Nanobody design against TsaA

The target is the tRNA-Thr(GGU) m(6)t(6)A37 methyltransferase TsaA from the Terrabacteria group.

Target sequence: MKDIKIQAIATVLKNEGQATIVLDEKYRQALLGLAGFSHLQMIWWAHEFDEPEMREITVMPAPYKKGPAEMGIFATRSPIRPNLLALSTVQVEAIDFDKGRLTVSGCDAHEGTPVLDLKPYTPSEDRIENPVVPEWCSHWPKSVETTGDFDWASEFNF

Starting nanobody, numbered sequentially along the chain: QVQLVESGGGLVQAGGSLRLSCAASGIPIRFYNMGWYRQAPGKERELVAGISAFYDITYYADSVKGRFTISRDNAKNTVYLQMNSLKPEDTAVYYCAAKSPVTPSKEYWGQGTQVTVSS

Predicted complex (target, then binder):
């Protein structure tokens, strides 16, 4: 397998309950045409979990209280994984095209988090009308809008 | 190589407060379930409070709920136990432990710190 090089295109800043995605100057023009999309897919690097030996973990014991006794990393949304790619759907509150700054809500990434990519949320690509999940997580919220009110702490073993 | 060093224990009057600290070296505590355990003379060691790896999910024994608060500072690699409204039955040696949820054989313990609560 060949090595793949990825570089951050933005950094997260947190201010007064909101997050700002601050683009590197060379990518500011990549925002052209983004006006009118209410939501984005933010792809970011979970840099706070980036330890070499943790990236070698492929199976972990019981990450979810109601889940299997062992789970492969790809069956989880854990930040512990070979490539620390995280995917978050965020709501766009404002775009400053001249300064390359997006104000968003629903962002769980911390201050200083590297952003790797942005994609517009489009229903034709991103929405599944009737997804099927295993029984152990069938009680999880059905949409992003209700995930913030759910007691996620009660679902994880660690 | 890996060390967990507890501090902050001592003698305190019932109803008082203490704050225990557990300074870790040799491991990044973000990846470990951190716990405070206590052992009174003649009793088994029991988990008092825990804070999970990754998502900081907290656990408290029923006997301490509402009185004790566990927290962690990953930048200082330190775990704390704030103990309020202390009772004589809280008297014990308190131990800090680090247990890896993804590599269960990795388990580390401190030497313990004495907490004595007088009437």
């Amino acid at each position: 397998m060949k090595d793949i090089k990825i570089q951050a295109i933005a950094t997260v800043l947190k201010n007064e309950g909101q997050a700002t995605i601050v683009l590197d100057e060379k990518y500011r023009q990549a925002l052209l045409g983004l006006a009118g999309f209410s939501h984005l897919q933010m792809i970011w690097w979970a840099h706070e979990f980036d330890e070499p030996e943790m990236r070698e973990i492929t199976v972990m014991p019981a990450p979810y209280k109601k889940g299997p006794a062992e789970m492969g990393i790809f069956a989880t949304r854990s930040p512990i994984r070979p490539n620390l790619l995280a995917l978050s759907t965020v709501q766009v509150e404002a775009i400053d095209f001249d300064k390359g700054r997006l104000t968003v809500s629903g962002c769980d990434a911390h201050e200083g988090t590297p952003v790797l990519d942005l994609k517009p949320y489009t229903p034709s690509e991103d929405r599944i009308e009737n997804p099927v999940v295993p029984e152990w997580c069938s009680h999880w919220p059905k949409s992003v809008e209700t995930t913030g009110d759910f007691d996620w702490a009660s679902e994880f073993n660690f | 190589q890996v060390q967990l060093v507890e501090s902050g224990g001592g003698l305190v009057q019932a109803g008082g407060s203490l704050r225990l600290s557990c300074a870790a070296s040799g491991i990044p505590i973000r990846f470990y379930n951190m716990g405070w355990y206590r052992q009174a003379p003649g009793k088994e060691r029991e988990l008092v409070a825990g804070i999970s790896a990754f998502y900081d999910i907290t656990y408290y024994a029923d006997s301490v709920k509402g009185r004790f608060t566990i927290s962690r500072d990953n930048a200082k690699n330190t775990v704390y136990l704030q103990m309020n409204s202390l009772k004589p039955e809280d008297t014990a040696v308190y131990y800090c432990a680090a247990k890896s949820p993804v590599t269960p054989s990795k388990e580390y313990w401190g030497q313990g710190t004495q907490v004595t609560v007088s009437s």

All structures and binding outcomes here are predicted from models of the complex, not measured.

What does F31->Y, in the binder's CDR1, do to the starting design? It is expected to hurt. The change adds a hydroxyl to an aromatic ring, but neither version settles into a reliable position on the target, so contacts cannot explain the result. The starting design remains the incumbent, the best so far.

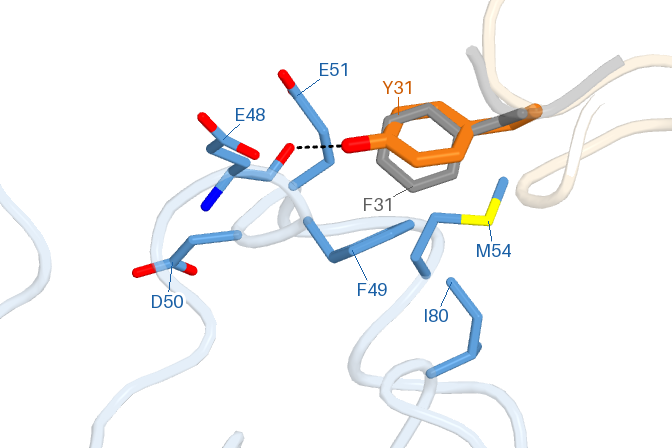
F31->Y near target E48, F49, E51, M54 and I80, with the old side chain in gray, the new one in orange and target residues in blue. Each close-up shows one of several predicted models, with close polar atoms joined by dashes; the text follows the consensus of the predictions, so the two can differ.

How does R30->V, also in CDR1, compare? It is predicted to bind about as well as the incumbent and is not kept. A long, positive side chain becomes a short, nonpolar one, but the binder's placement is still too uncertain to reveal a role for either.

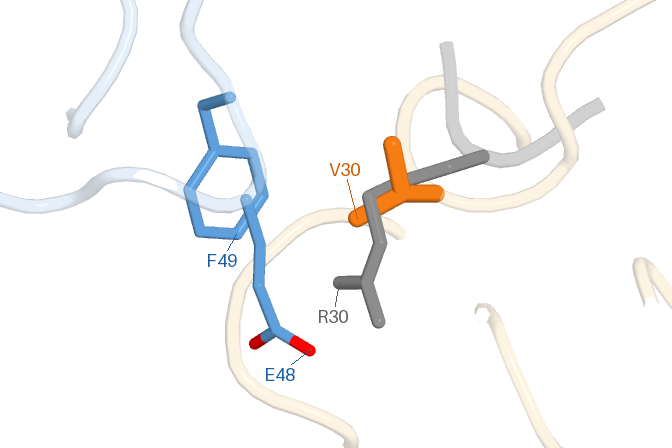
R30->V beside target E48 and F49.

What happens with A53->G in CDR2? The change is computed to be favorable, and this mutant becomes the incumbent. The binder now has a discernible pose, in which G53 just grazes target F49 and F158. Such light contact offers little by itself, so the gain may come from the room or backbone freedom that glycine gives the loop.

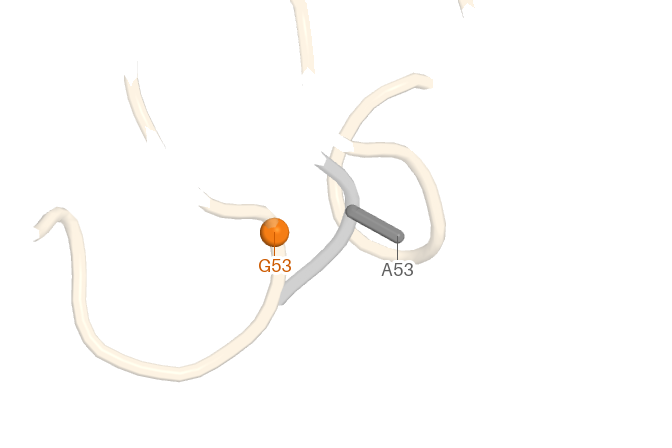
A53->G, with no target residue close enough to draw.

What about S105->D in CDR3? It is expected to help and is carried forward with G53. Neither serine nor the negatively charged aspartate makes a lasting contact with the target, which leaves the gain unexplained.

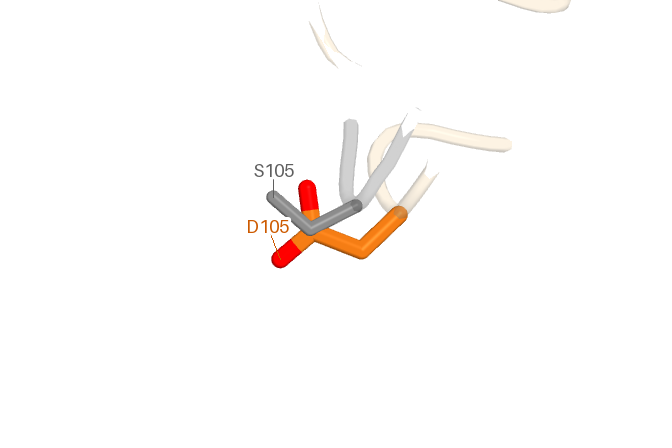
S105->D, with no target residue near enough to show.

How does the binder fare with I57->R in CDR2? This mutant is predicted to bind worse and is dropped. Isoleucine rests against target W152 and A153, in a helix, and F156 just beyond it. Arginine keeps W152 and F156 and hydrogen-bonds to the backbone of target F158, but loses A153, while binder Y55 slips off F156. The new bond apparently does not make up for putting a charged side chain on a hydrophobic patch.

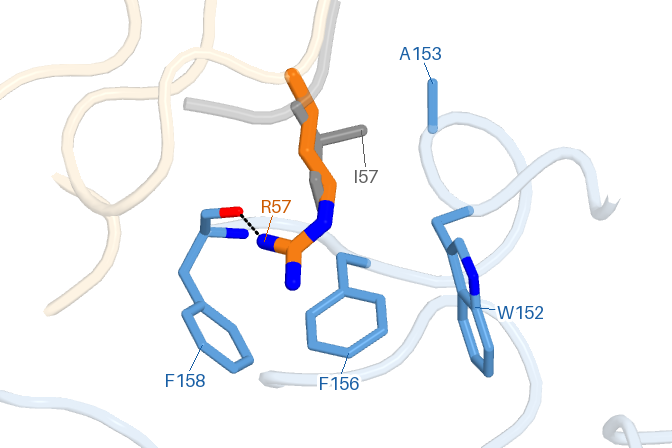
I57->R among target W152, A153, F156 and F158.

What comes of P28->K/Y59->M, in CDR1 and CDR2 respectively? Together they are computed to be favorable, and both enter the incumbent. Proline had no stable contact, whereas K28 forms a salt bridge with target E51. Binder R30 gives up its own bridge to E51 and its hydrogen bond to the backbone of target E48, forming a salt bridge with E48 instead. Each acid in this target loop thus has its own positive partner. M59 retains the tyrosine's packing on target F158 but not on A153. The charge pairing is a plausible source of the gain, though neither change is tested alone.

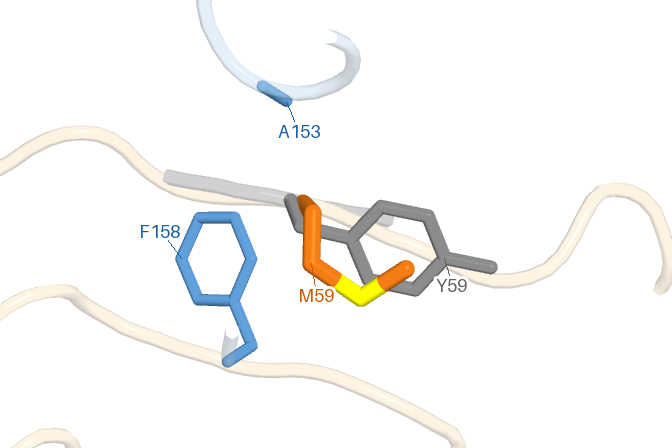
Y59->M next to target A153 and F158.

What is the effect of K28->R/P101->G, in CDR1 and CDR3? The pair is expected to hurt badly and is discarded. Arginine preserves the salt bridge with target E51 and adds packing against it, while glycine, like proline, only brushes target M60 and P61. The larger differences are in CDR2: binder F54 leaves target M60, binder Y55 leaves target S78 and P79, and both rings move onto F158. Removing a rigid proline could unsettle neighboring loops, but this mutant cannot separate the two changes.

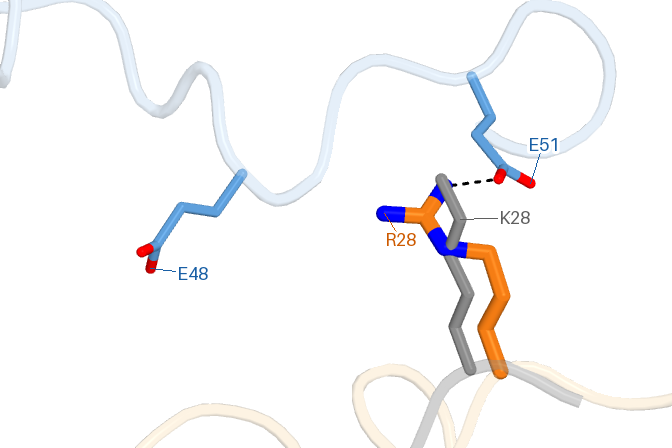
K28->R near target E48 and E51.

How does I57->W in the binder turn out? Predicted binding is worse, so isoleucine stays. In the incumbent it touches target W152, A153, F156 and F158, and tryptophan keeps all but F158. Binder D56 loses its hydrogen bond to target H110, and binder F54 and Y55 trade their packing on M60 and S78 for F158, with Y55 also bonding to the backbone of target R77. Tryptophan is suitably hydrophobic, but its bulk seems to displace the rest of CDR2.

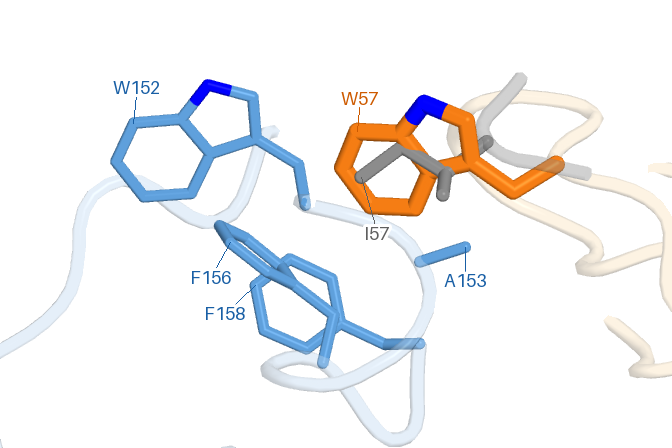
I57->W with target W152, A153, F156 and F158.

What does F31->L do in CDR1? It is computed to be strongly unfavorable and is not adopted. The phenylalanine ring lies against target F49, E51, M54 and I80, whereas leucine reaches only F49 and M54. CDR2 shifts too, losing packing on target M60 and S78 despite new hydrogen bonds to the backbones of R77 and F158. Hydrophobic character alone appears insufficient here, and the broad, flat ring probably fills the site better.

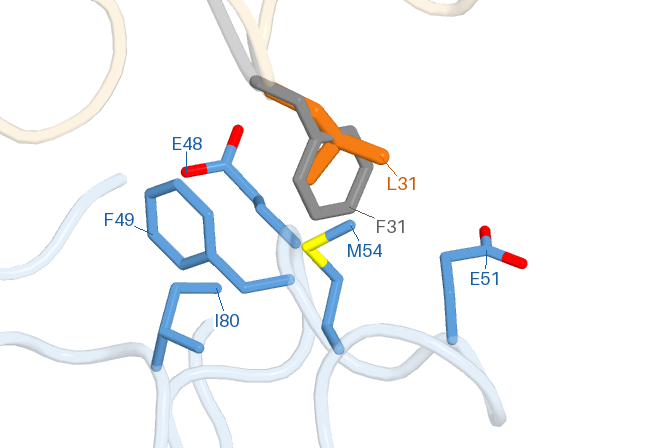
F31->L among target E48, F49, E51, M54 and I80.

And F31->Y/F54->Y, which adds hydroxyls to rings in CDR1 and CDR2? This mutant is predicted to bind far worse, and both phenylalanines stay. Y31 keeps target F49, E51 and M54 but loses I80. Binder F54 packed on target F49, M60, P79 and I80, while Y54 gives up M60 and I80 and picks up F158. The bond from binder D56 to target H110 also disappears. Polar hydroxyls may sit poorly in this largely nonpolar site. That would fit the earlier result for F31->Y alone, but the share due to F54->Y is unknown.

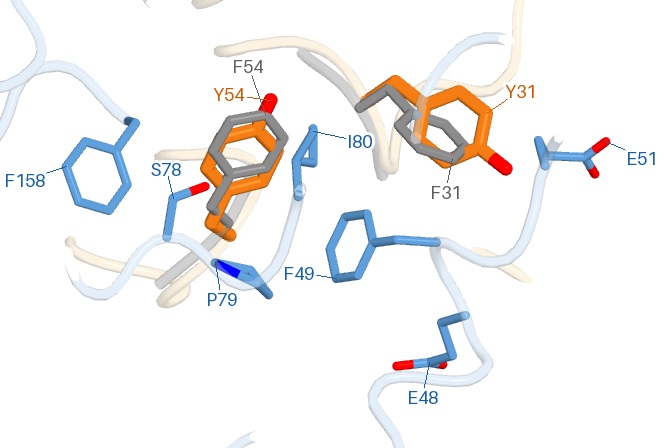
F31->Y/F54->Y near target E48, F49, E51, S78, P79, I80 and F158.

What follows from Y55->G in CDR2? The change is expected to hurt and is left behind. Tyrosine packs against target S78, P79 and F156 and hydrogen-bonds to the backbone of S78, whereas glycine merely skims F158. Binder S52, F54 and P101 gain contacts with F158, but M59 leaves it and D56 loses target H110. The tyrosine likely serves as a bridge between the target's S78 loop and its C-terminal tail.

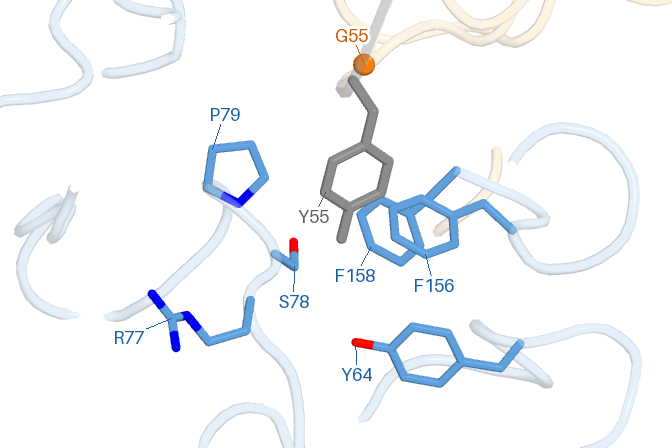
Y55->G with target Y64, R77, S78, P79, F156 and F158.

Where does I57->A leave the binder? It is predicted to bind much worse than the incumbent, which stands. Alanine touches only target A153, abandoning W152, F156 and F158, and the D56 bond to target H110 goes as well. Taken with arginine and tryptophan, this suggests that the position needs a medium-sized hydrophobic side chain, long enough to reach the aromatic rings without crowding the loop.

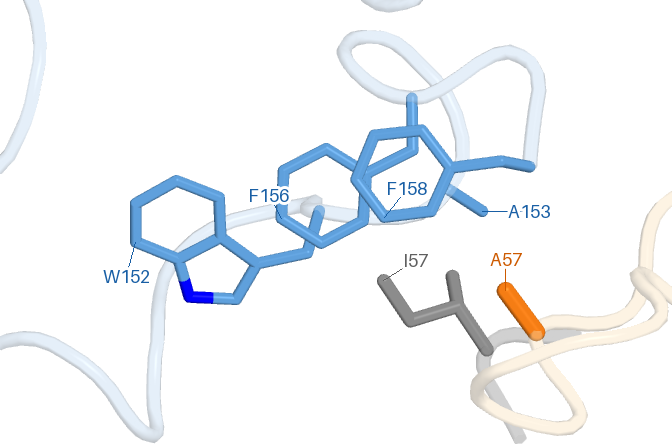
I57->A beside target W152, A153, F156 and F158.

What is the result of P101->K in CDR3? It is computed to be highly unfavorable, and proline is retained. Although proline makes only glancing contact with the target strand at M60 and P61, the lysine mutant can no longer be placed reliably on the target. Proline restricts backbone rotation, so its value may lie in shaping CDR3.

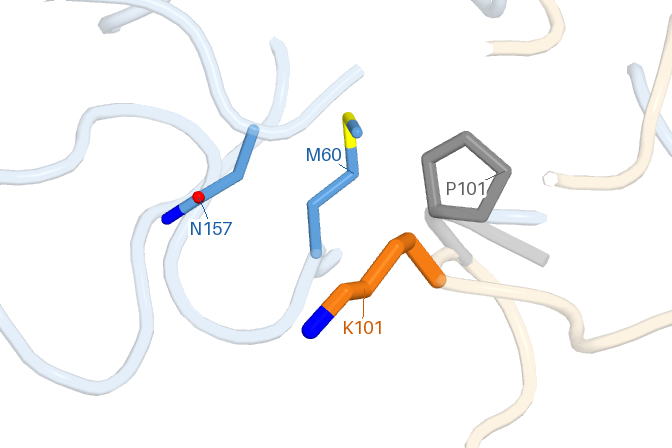
P101->K near target M60 and N157.

How does D56->S/M59->D in CDR2 perform? The combination is expected to hurt, and neither change is kept. Serine has no persistent contact to replace the aspartate's hydrogen bond to target H110. D59 touches target A153 instead of F158, which binder S52 now contacts. Binder R30 also exchanges its salt bridge with target E48 for a backbone hydrogen bond. Losing the histidine bond and putting a charge beside a hydrophobic patch could each contribute.

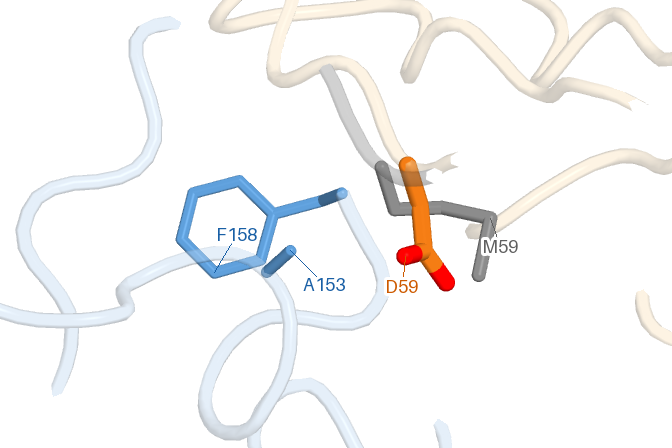
M59->D next to target A153 and F158.

What does G53->W bring to CDR2? Binding is predicted to be worse, so glycine remains. Where glycine hardly reaches target F49, tryptophan packs against F49, S78, P79 and I80. However, binder F54 loses target M60 and I80, and binder Y55 loses S78. The large ring appears to take space its neighbors were using, consistent with glycine also being favored over alanine here.

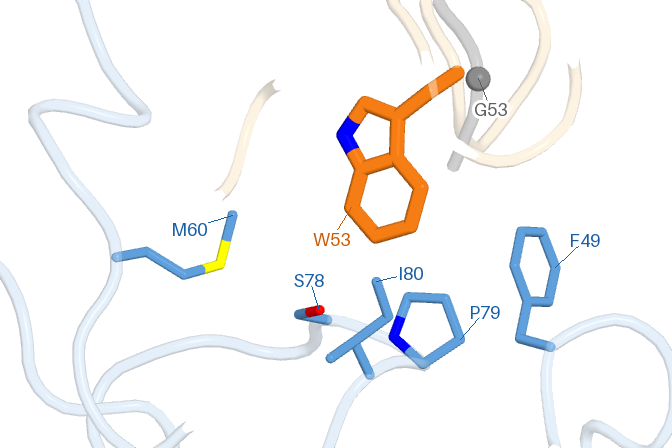
G53->W among target F49, M60, S78, P79 and I80.

How does P101->M in CDR3 compare? It is expected to hurt greatly and is set aside. Methionine packs on target F158 in place of proline's faint contact with M60 and P61. Binder S52 gains contacts with F158 too, but Y55 comes off target S78 and P79, and D56 off H110. With charged and nonpolar replacements both faring poorly, the likeliest common cause is the loss of proline's backbone constraint.

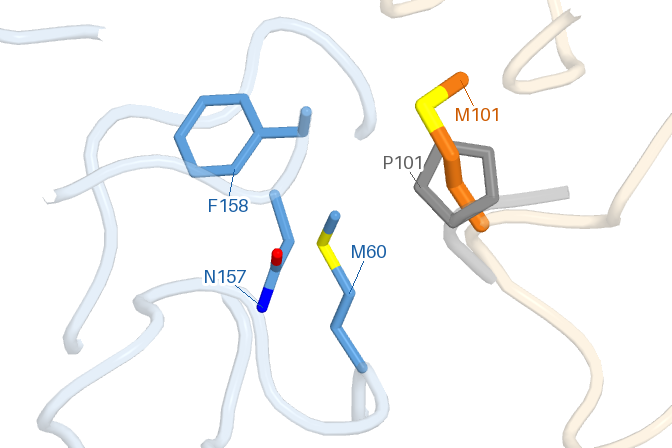
P101->M with target M60, N157 and F158.

What happens with I51->F in CDR2? The change is computed to be roughly neutral, and the incumbent is unchanged. Both side chains sit at the fringe of target F158. Binder Y55 loses target P79, and R30 swaps its salt bridge with target E48 for a backbone hydrogen bond, with little net effect. This peripheral position seems to tolerate either hydrophobic residue.

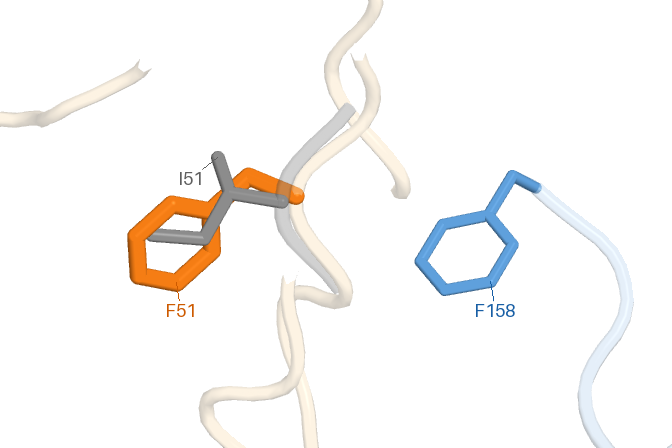
I51->F near target F158.

The best design overall carries P28->K/A53->G/Y59->M/S105->D. It is predicted to bind far better than the starting nanobody, with moderate confidence in the modeled interface.

Final sequence: QVQLVESGGGLVQAGGSLRLSCAASGIKIRFYNMGWYRQAPGKERELVAGISGFYDITMYADSVKGRFTISRDNAKNTVYLQMNSLKPEDTAVYYCAAKSPVTPDKEYWGQGTQVTVSS

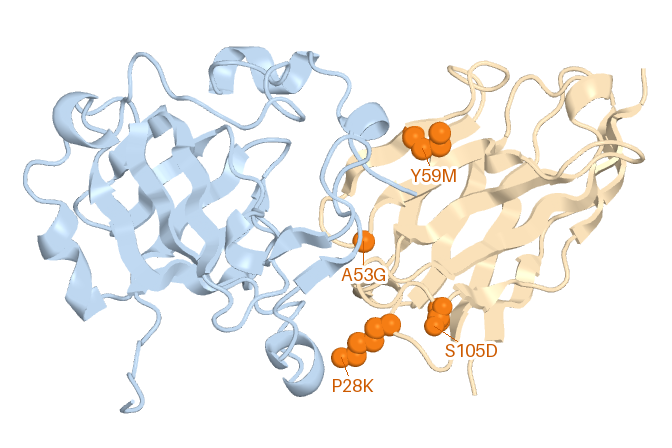
The whole final complex, with the target in pale blue, the binder in pale orange and side chains that differ from the start as orange spheres.

For this target, the predictions favor a hydrophobic center with polar contacts around it. Binder F31 and F54 supply plain aromatic rings for the surface around target F49 and I80, and Y55 links target S78 and P79 to F156. Binder I57 supplies a medium-sized hydrophobic side chain for target W152, A153, F156 and F158, with M59 alongside. Positive K28 and R30 pair with target E51 and E48, and D56 bonds to target H110, though their individual worth is not established. Glycine is favored at binder position 53 and proline at 101, probably for loop shape, and aspartate at 105 for reasons the contacts do not show.

Other modeled contacts go untested: binder N33 bonds to the backbone of target N157 and packs on F158, V102 rests on target I57 and M60, and P104 lies against target P61. The predictions argue against leucine or tyrosine at binder position 31, bulk at 53, removing the Y55 side chain, a tiny, bulky or positively charged residue at 57, and replacing P101. They also give little reason to seek new contacts with target F158 at the expense of those with M60, S78, P79 and H110.